# A helical minibinder against acylphosphatase

A protein surface that mixes aromatic rings, charged side chains and exposed backbone poses several chemical problems at once. A partner must fit its nonpolar contours while compensating any polar groups that it takes out of water. The target here, an acylphosphatase from an unclassified Chloroflexota bacterium, presents such a surface across a helix and its neighbouring loops and strands.

Target sequence: MPELAYLTATVHGHVKGVYYRAFTSRLAKSLGLRGYVRNLREMNAVQIHAEGPKEKLEELVSQLEVGPPESVVEQIDIDWSAFTGQFSNFEVRS

Starting minibinder, 86 residues: GPEAEREARDDREVNDLFAELQRARNNPPEIFRAAVRAMRRHPESPALQETAQTLIAEFADDHGISEEESRRLLRDAIEVVAIYDN

Here is the predicted structure of the unmutated complex.
């Protein structure tokens, strides 16, 4: 059984208005991960909540550090927690 | 194998769409038309269909485009693309 985990990642930088959420959603789905991504309204940041195999979550983080064209990732804050199984898909939230 | 080949094709088409949308930055009619063109070119790709829809939804959200205006832009894009891509 793969080790399952819950990841919260907050990506700071020039990450709004550059399709960062769509990039994240496509990437997470291709990795078989579930959760959601949203803009943080009071910050230049996007927040990701993702669950699945820890190896796939680590790959997600690696690619979030690159981001889509025109993005500039300055910092990613990462929090690991226990798998909950609460998500049925991966979605983009407002 | 066939699954890997489909995934590679989907990845290439998604990357091409991202590039096209970056070039059309802040042009709502062109953003919606680009998404519709991609969806028409790849009716067999659920990943492409979903990604294109997600891209236009994110664009609308980021630019404060109302749900009503989004529906109008999408409808207009469908008409324009059907004319040029027939």
């Amino acid at each position: 059984m793969p080790e399952l985990a819950y990841l919260t990642a907050t990506v700071h930088g020039h990450v709004k208005g550059v399709y960062y959420r769509a990039f994240t959603s496509r990437l997470a789905k291709s990795l078989g991960l579930r959760g959601y991504v949203r803009n943080l309204r009071e910050m230049n940041a996007v927040q990701i909540h993702a669950e699945g195999p820890k190896e796939k979550l680590e790959e997600l983080v690696s690619q979030l550090e690159v981001g889509p064209p025109e993005s500039v990732v300055e910092q990613i804050d990462i929090d690991w927690s226990a798998f909950t199984g609460q998500f049925s898909n991966f979605e983009v939230r407002s | 194998g066939p699954e890997a080949e489909r995934e590679a094709r989907d990845d290439r088409e998604v990357n091409d769409l991202f590039a096209e949308l970056q070039r059309a930055r802040n042009n709502p009619p062109e953003i919606f038309r680009a998404a519709v063109r991609a969806m028409r070119r790849h009716p067999e790709s659920p990943a492409l269909q979903e990604t294109a829809q997600t891209l236009i939804a994110e664009f609308a959200d980021d630019h404060g485009i109302s749900e009503e205006e989004s529906r109008r832009l999408l409808r207009d894009a469908i008409e324009v693309v059907a004319i040029y891509d027939n």

All structures are computed, and the effect of each replacement is inferred from the modelled interface rather than measured. Each step is compared with the reference, meaning the best design so far.

Initially, binder helix 1 brings F18, L21 and Q22 to target Y19. Helix 3 meets the same tyrosine with L55, E58 and F59, while its E58, D61 and D62 pair with target R21.

## The surroundings of target Y19

L21→W, in helix 1, gives much lower predicted affinity. The leucine rests against target Y19, whereas the tryptophan variant cannot be placed reliably on the target. The indole may be too bulky, although there is no dependable structure to confirm this.

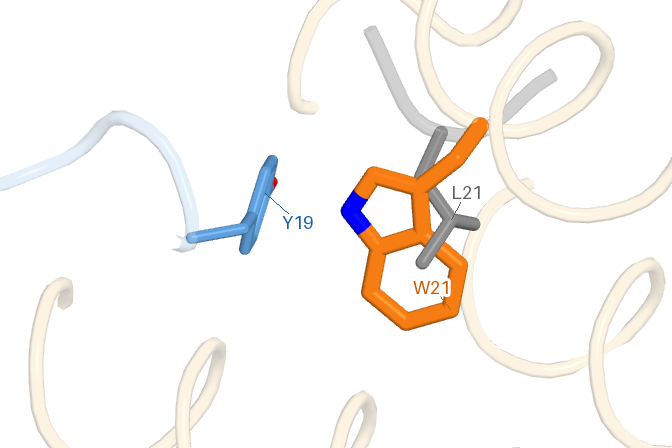
Binder L21→W beside target Y19, with the old side chain gray, the new one orange and the target residue blue. The close-ups each come from a single predicted structure, whose polar contacts are dashed; some don't hold up in repeat predictions, and the text doesn't count them.

With L55→A, in helix 3, predicted binding is greatly improved, and the variant becomes the reference. Leucine touches target Y19 and A22; alanine keeps only the Y19 contact. A methyl group plausibly lets the helix settle where the longer side chain crowds it.

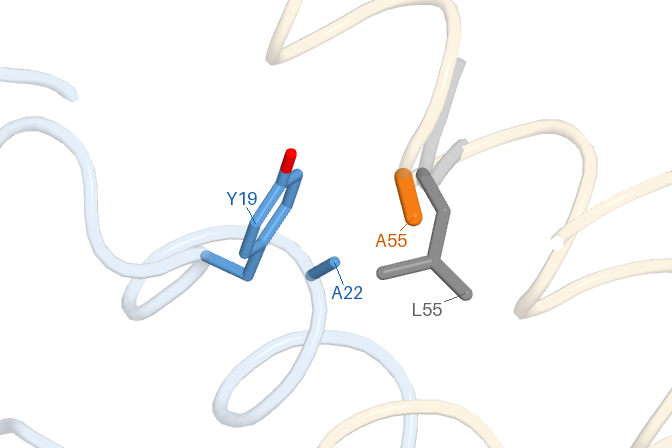
Binder L55→A with target Y19 and A22.

F18→M, in helix 1, lowers predicted affinity. In the reference, the phenyl ring lies among target Y19, A22, F23 and P69, but methionine reaches only Y19. A flexible chain apparently cannot cover this nonpolar patch as a broad ring does.

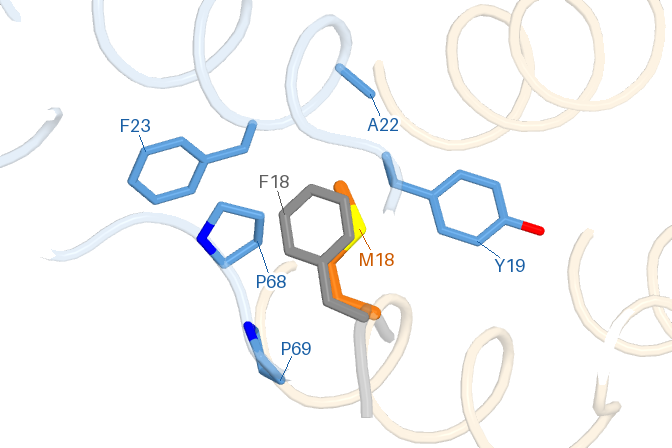
Binder F18→M with target Y19, A22, F23, P68 and P69.

The step L21→M improves predicted binding and is carried forward. Both side chains contact target Y19, so the visible differences lie nearby. Binder N15, F18 and Q22 gain contacts with target P69, P68 and Y19, respectively, while binder V14 loses target R26 and binder F59 slips away from Y19. Unbranched methionine may allow its neighbours a better fit.

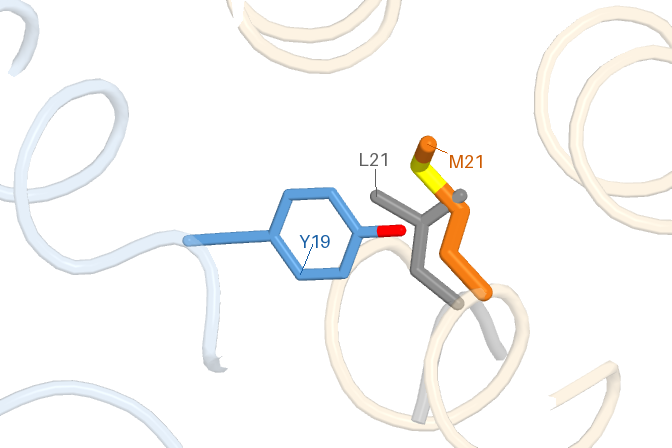
Binder L21→M beside target Y19.

After F18→Y, predicted affinity is far lower. Tyrosine retains most of the ring contacts, losing target A22, and adds a hydrogen bond to the backbone of target F23. Binder V14 regains target R26, but binder Q22 loses its hydrogen bond to target V18 and its packing against P69. Accommodating the hydroxyl seems to shift helix 1, at a cost that the new bond does not repay.

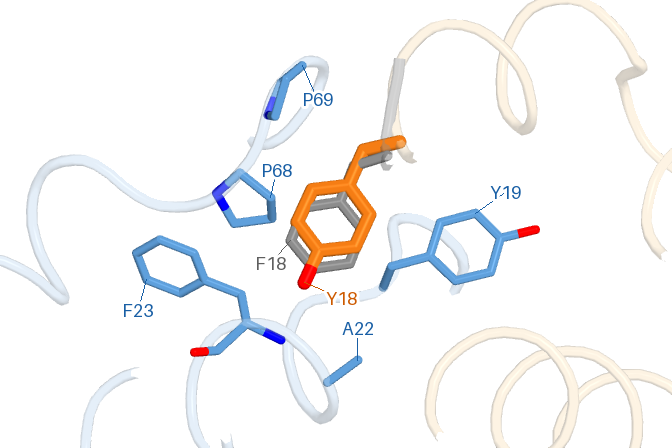
Binder F18→Y with target Y19, A22, F23, P68 and P69.

F59→A, in helix 3, raises predicted affinity and joins the reference. Phenylalanine by now only grazes target Y19, whereas alanine sits against it, although binder D62 gives up a hydrogen bond to target N39. As at binder position 55, a smaller side chain probably eases the helix's approach.

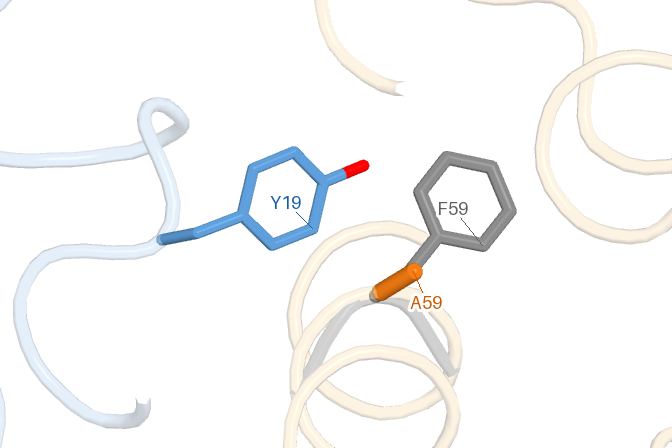
Binder F59→A beside target Y19.

## The start of the target helix and the wider binding face

Shortening an acid in helix 3 by E58→D reduces predicted binding. Glutamate forms a salt bridge with target R21 and hydrogen bonds to the backbone of Y19, Y20, R21 and A22. A target helix begins here, and the unpaired NH groups of a first turn are natural partners for a carboxylate. Aspartate keeps the salt bridge but reaches the backbone only at A22, suggesting that length matters as well as charge.

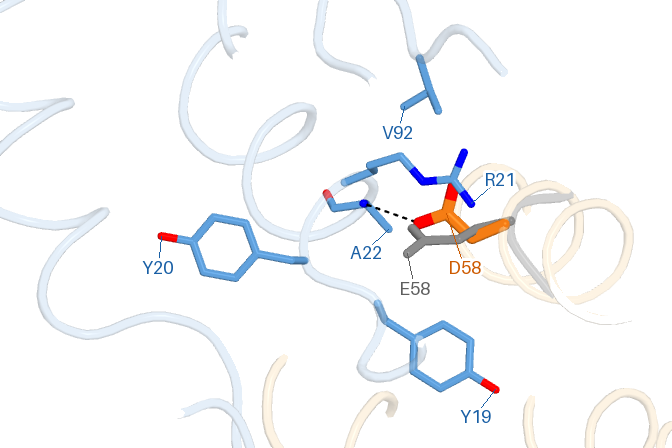
Binder E58→D with target Y19, Y20, R21, A22 and V92.

The pair F18→Q + T51→M sharply lowers predicted affinity. In the reference, binder F18 covers the nonpolar patch and T51, in helix 3, touches target R26; the variant has no reliably modelled binding arrangement. Loss of the ring is a plausible cause, but this step cannot separate the replacements.

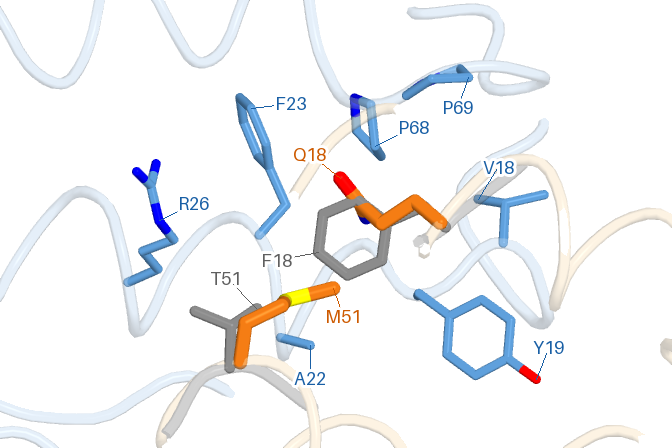
Binder F18→Q + T51→M with target residues including Y19, F23, R26 and P69.

With E58→S, predicted binding is greatly reduced. The carboxylate's network gives way to a backbone hydrogen bond with target R21, and a new salt bridge between binder D10 and target R26 does not compensate. Short and uncharged, serine presumably can neither span the first turn of the helix nor balance the arginine.

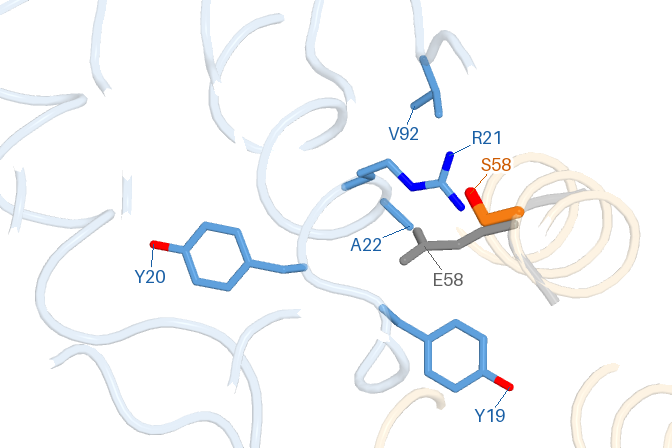
Binder E58→S with target Y19, Y20, R21, A22 and V92.

G1→D leaves predicted binding essentially unchanged. Neither residue makes a lasting target contact from the binder's N-terminal loop, so the added charge has no evident partner.

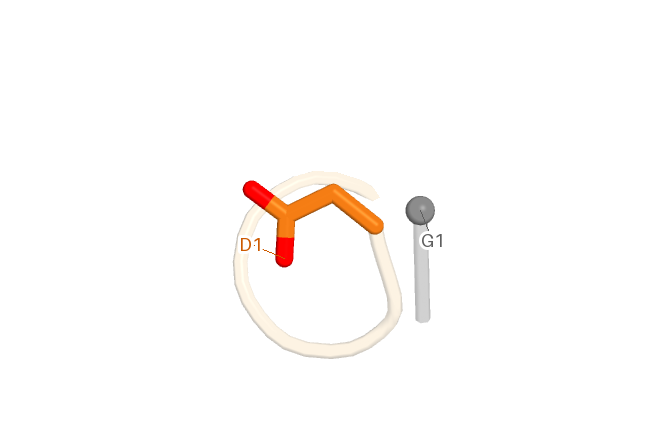
Binder G1→D, with no target residue close enough to be drawn.

For A59→D, predicted affinity is lower. Aspartate keeps alanine's contact with target Y19 and adds a hydrogen bond to it, but binder E58 loses its bond to the Y19 backbone. Another carboxylate here may disturb the glutamate or be costly to remove from water.

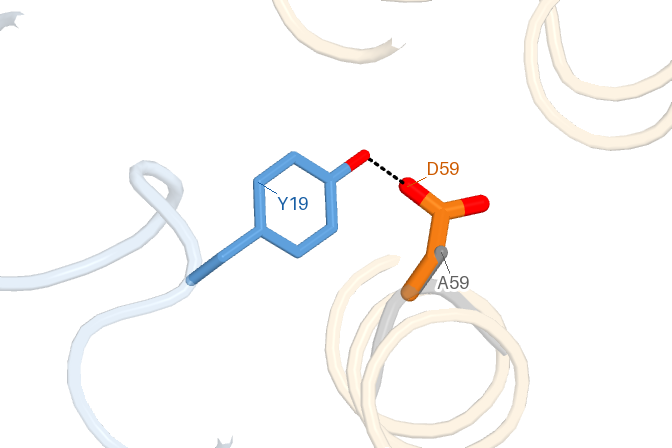
Binder A59→D beside target Y19.

E58→Y brings a large fall in predicted affinity. Tyrosine abandons the start of the target helix, lying against target V92 and hydrogen-bonding to its backbone. Binder Q22 also loses its bonds to the backbone of target V18 and P69, which suggests that the disturbance spreads to helix 1.

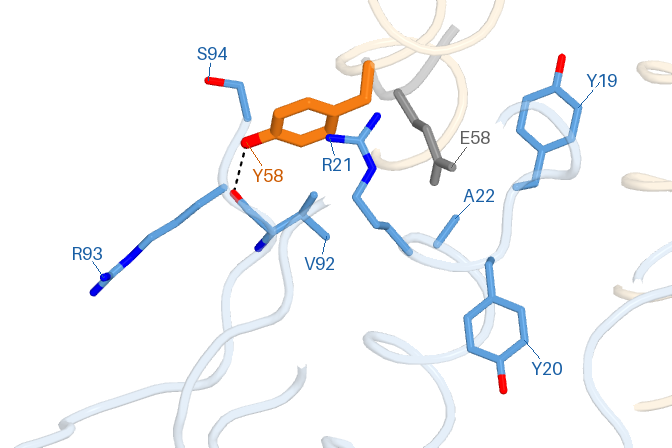
Binder E58→Y with target Y19 to A22 and V92 to S94.

## Target loops and arginines

Together, R25→Y + D61→A greatly reduce predicted binding. Binder R25, in the loop after helix 1, only brushes target E70, while binder D61, in helix 3, forms a salt bridge with target R21 and a hydrogen bond with S94. Neither new residue holds a target contact, and binder E58 loses its bond to the R21 backbone. Removing the acid looks the likelier cause, though neither replacement is tested alone.

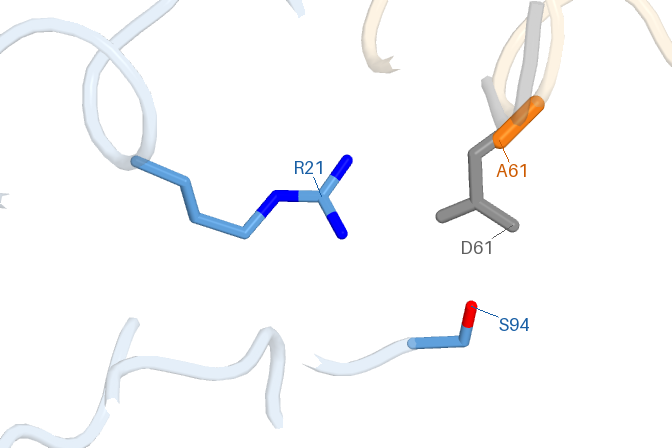
Binder D61→A with target R21 and S94.

A19→R + Q22→H, both in helix 1, give higher predicted affinity, and both enter the reference. Arginine lies against target P69, which alanine scarcely reaches. Histidine exchanges glutamine's hydrogen bonds to the backbone of target V18 and P69 for one to that of G17, and stays against E70 while leaving Y19 and P69. The pair may fit these loops better, but the gain cannot be assigned to either member.

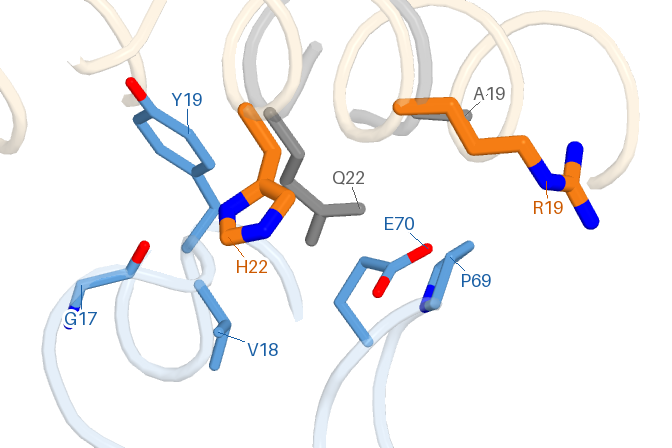
Binder A19→R + Q22→H with target G17, V18, Y19, P69 and E70.

On making E58→L, predicted binding is reduced. Leucine touches target R21, A22 and V92 but makes none of glutamate's polar bonds, and binder D61 loses its salt bridge to target R21 and its packing against S94. Nonpolar contact may offer partial compensation, which would fit a milder loss than with serine or the redirected tyrosine.

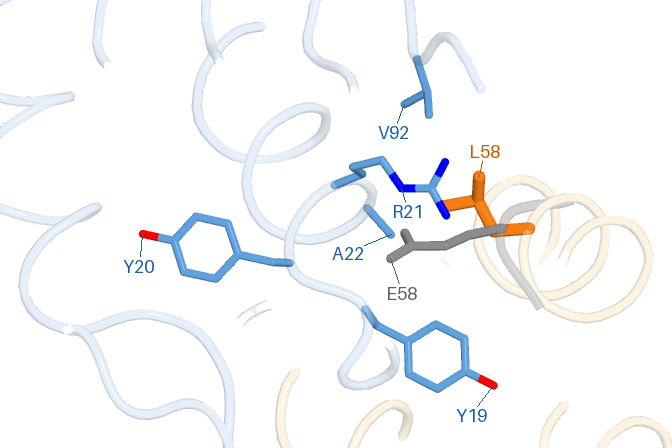
Binder E58→L with target Y19, Y20, R21, A22 and V92.

D10→E, in helix 1, leaves predicted affinity about the same and is not retained. Aspartate is only marginally in contact with target R26, whereas the longer glutamate forms a salt bridge. The ion pair may add little because water competes for both charges.

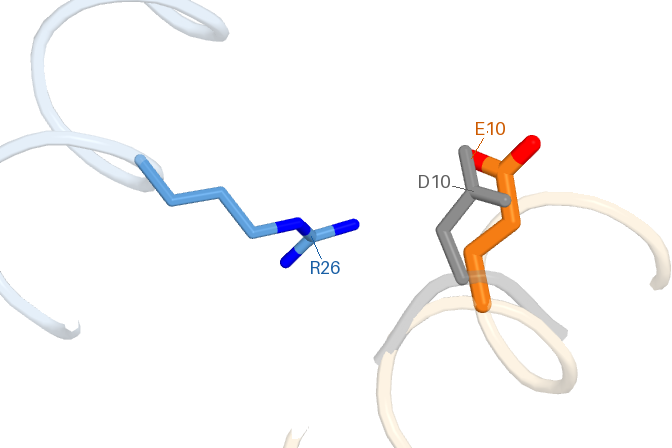
Binder D10→E beside target R26.

With D10→L, predicted binding is effectively unchanged, and the reference stands. Leucine turns the marginal contact into packing against target R26. Similar results for acids and a hydrocarbon suggest that this position contributes little.

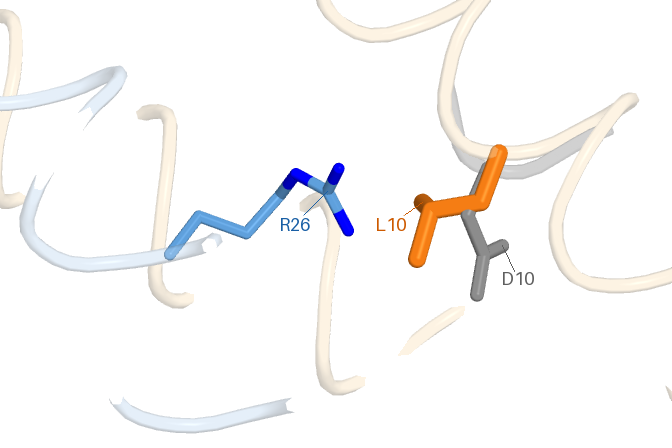
Binder D10→L beside target R26.

## The interface as a whole

The best design of the series carries A19→R + L21→M + Q22→H + L55→A + F59→A. Its interface is confidently modelled, and its predicted affinity is far higher than that of the start.

Final sequence: GPEAEREARDDREVNDLFREMHRARNNPPEIFRAAVRAMRRHPESPALQETAQTAIAEAADDHGISEEESRRLLRDAIEVVAIYDN

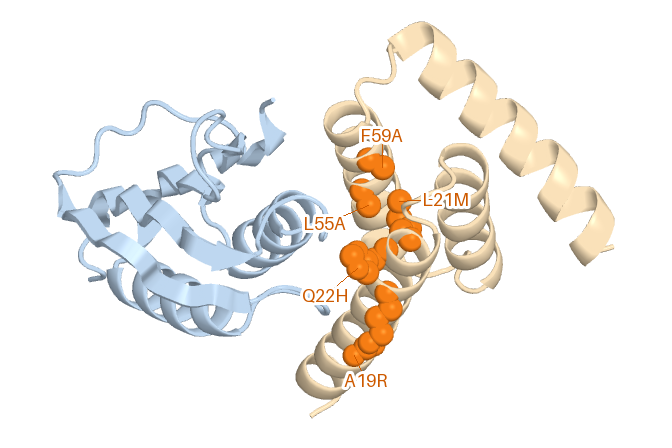
The whole final complex, with the target pale blue, the binder pale orange and the side chains that differ from the start as orange spheres.

The predictions favor a binder that encloses target Y19 without crowding it: alanine at binder positions 55 and 59, flexible methionine at 21, and phenylalanine at 18, which extends across target A22, F23, P68 and P69. They also favor glutamate at binder position 58, with the reach and charge to meet the first turn of the target helix, supported by binder D61 and D62 around target R21. Binder R19 and H22, taken together, suit the adjoining target loops, while binder positions 1 and 10 tolerate the replacements tried.

The changes to avoid in the binder, by the same predictions, are tryptophan at 21, losing or hydroxylating the ring at 18, an acid at 59, a shorter or uncharged residue at 58, and removing R25 and D61 together. An added hydrogen bond or salt bridge is no guarantee of higher predicted affinity, especially where it disturbs existing bonds to the target backbone.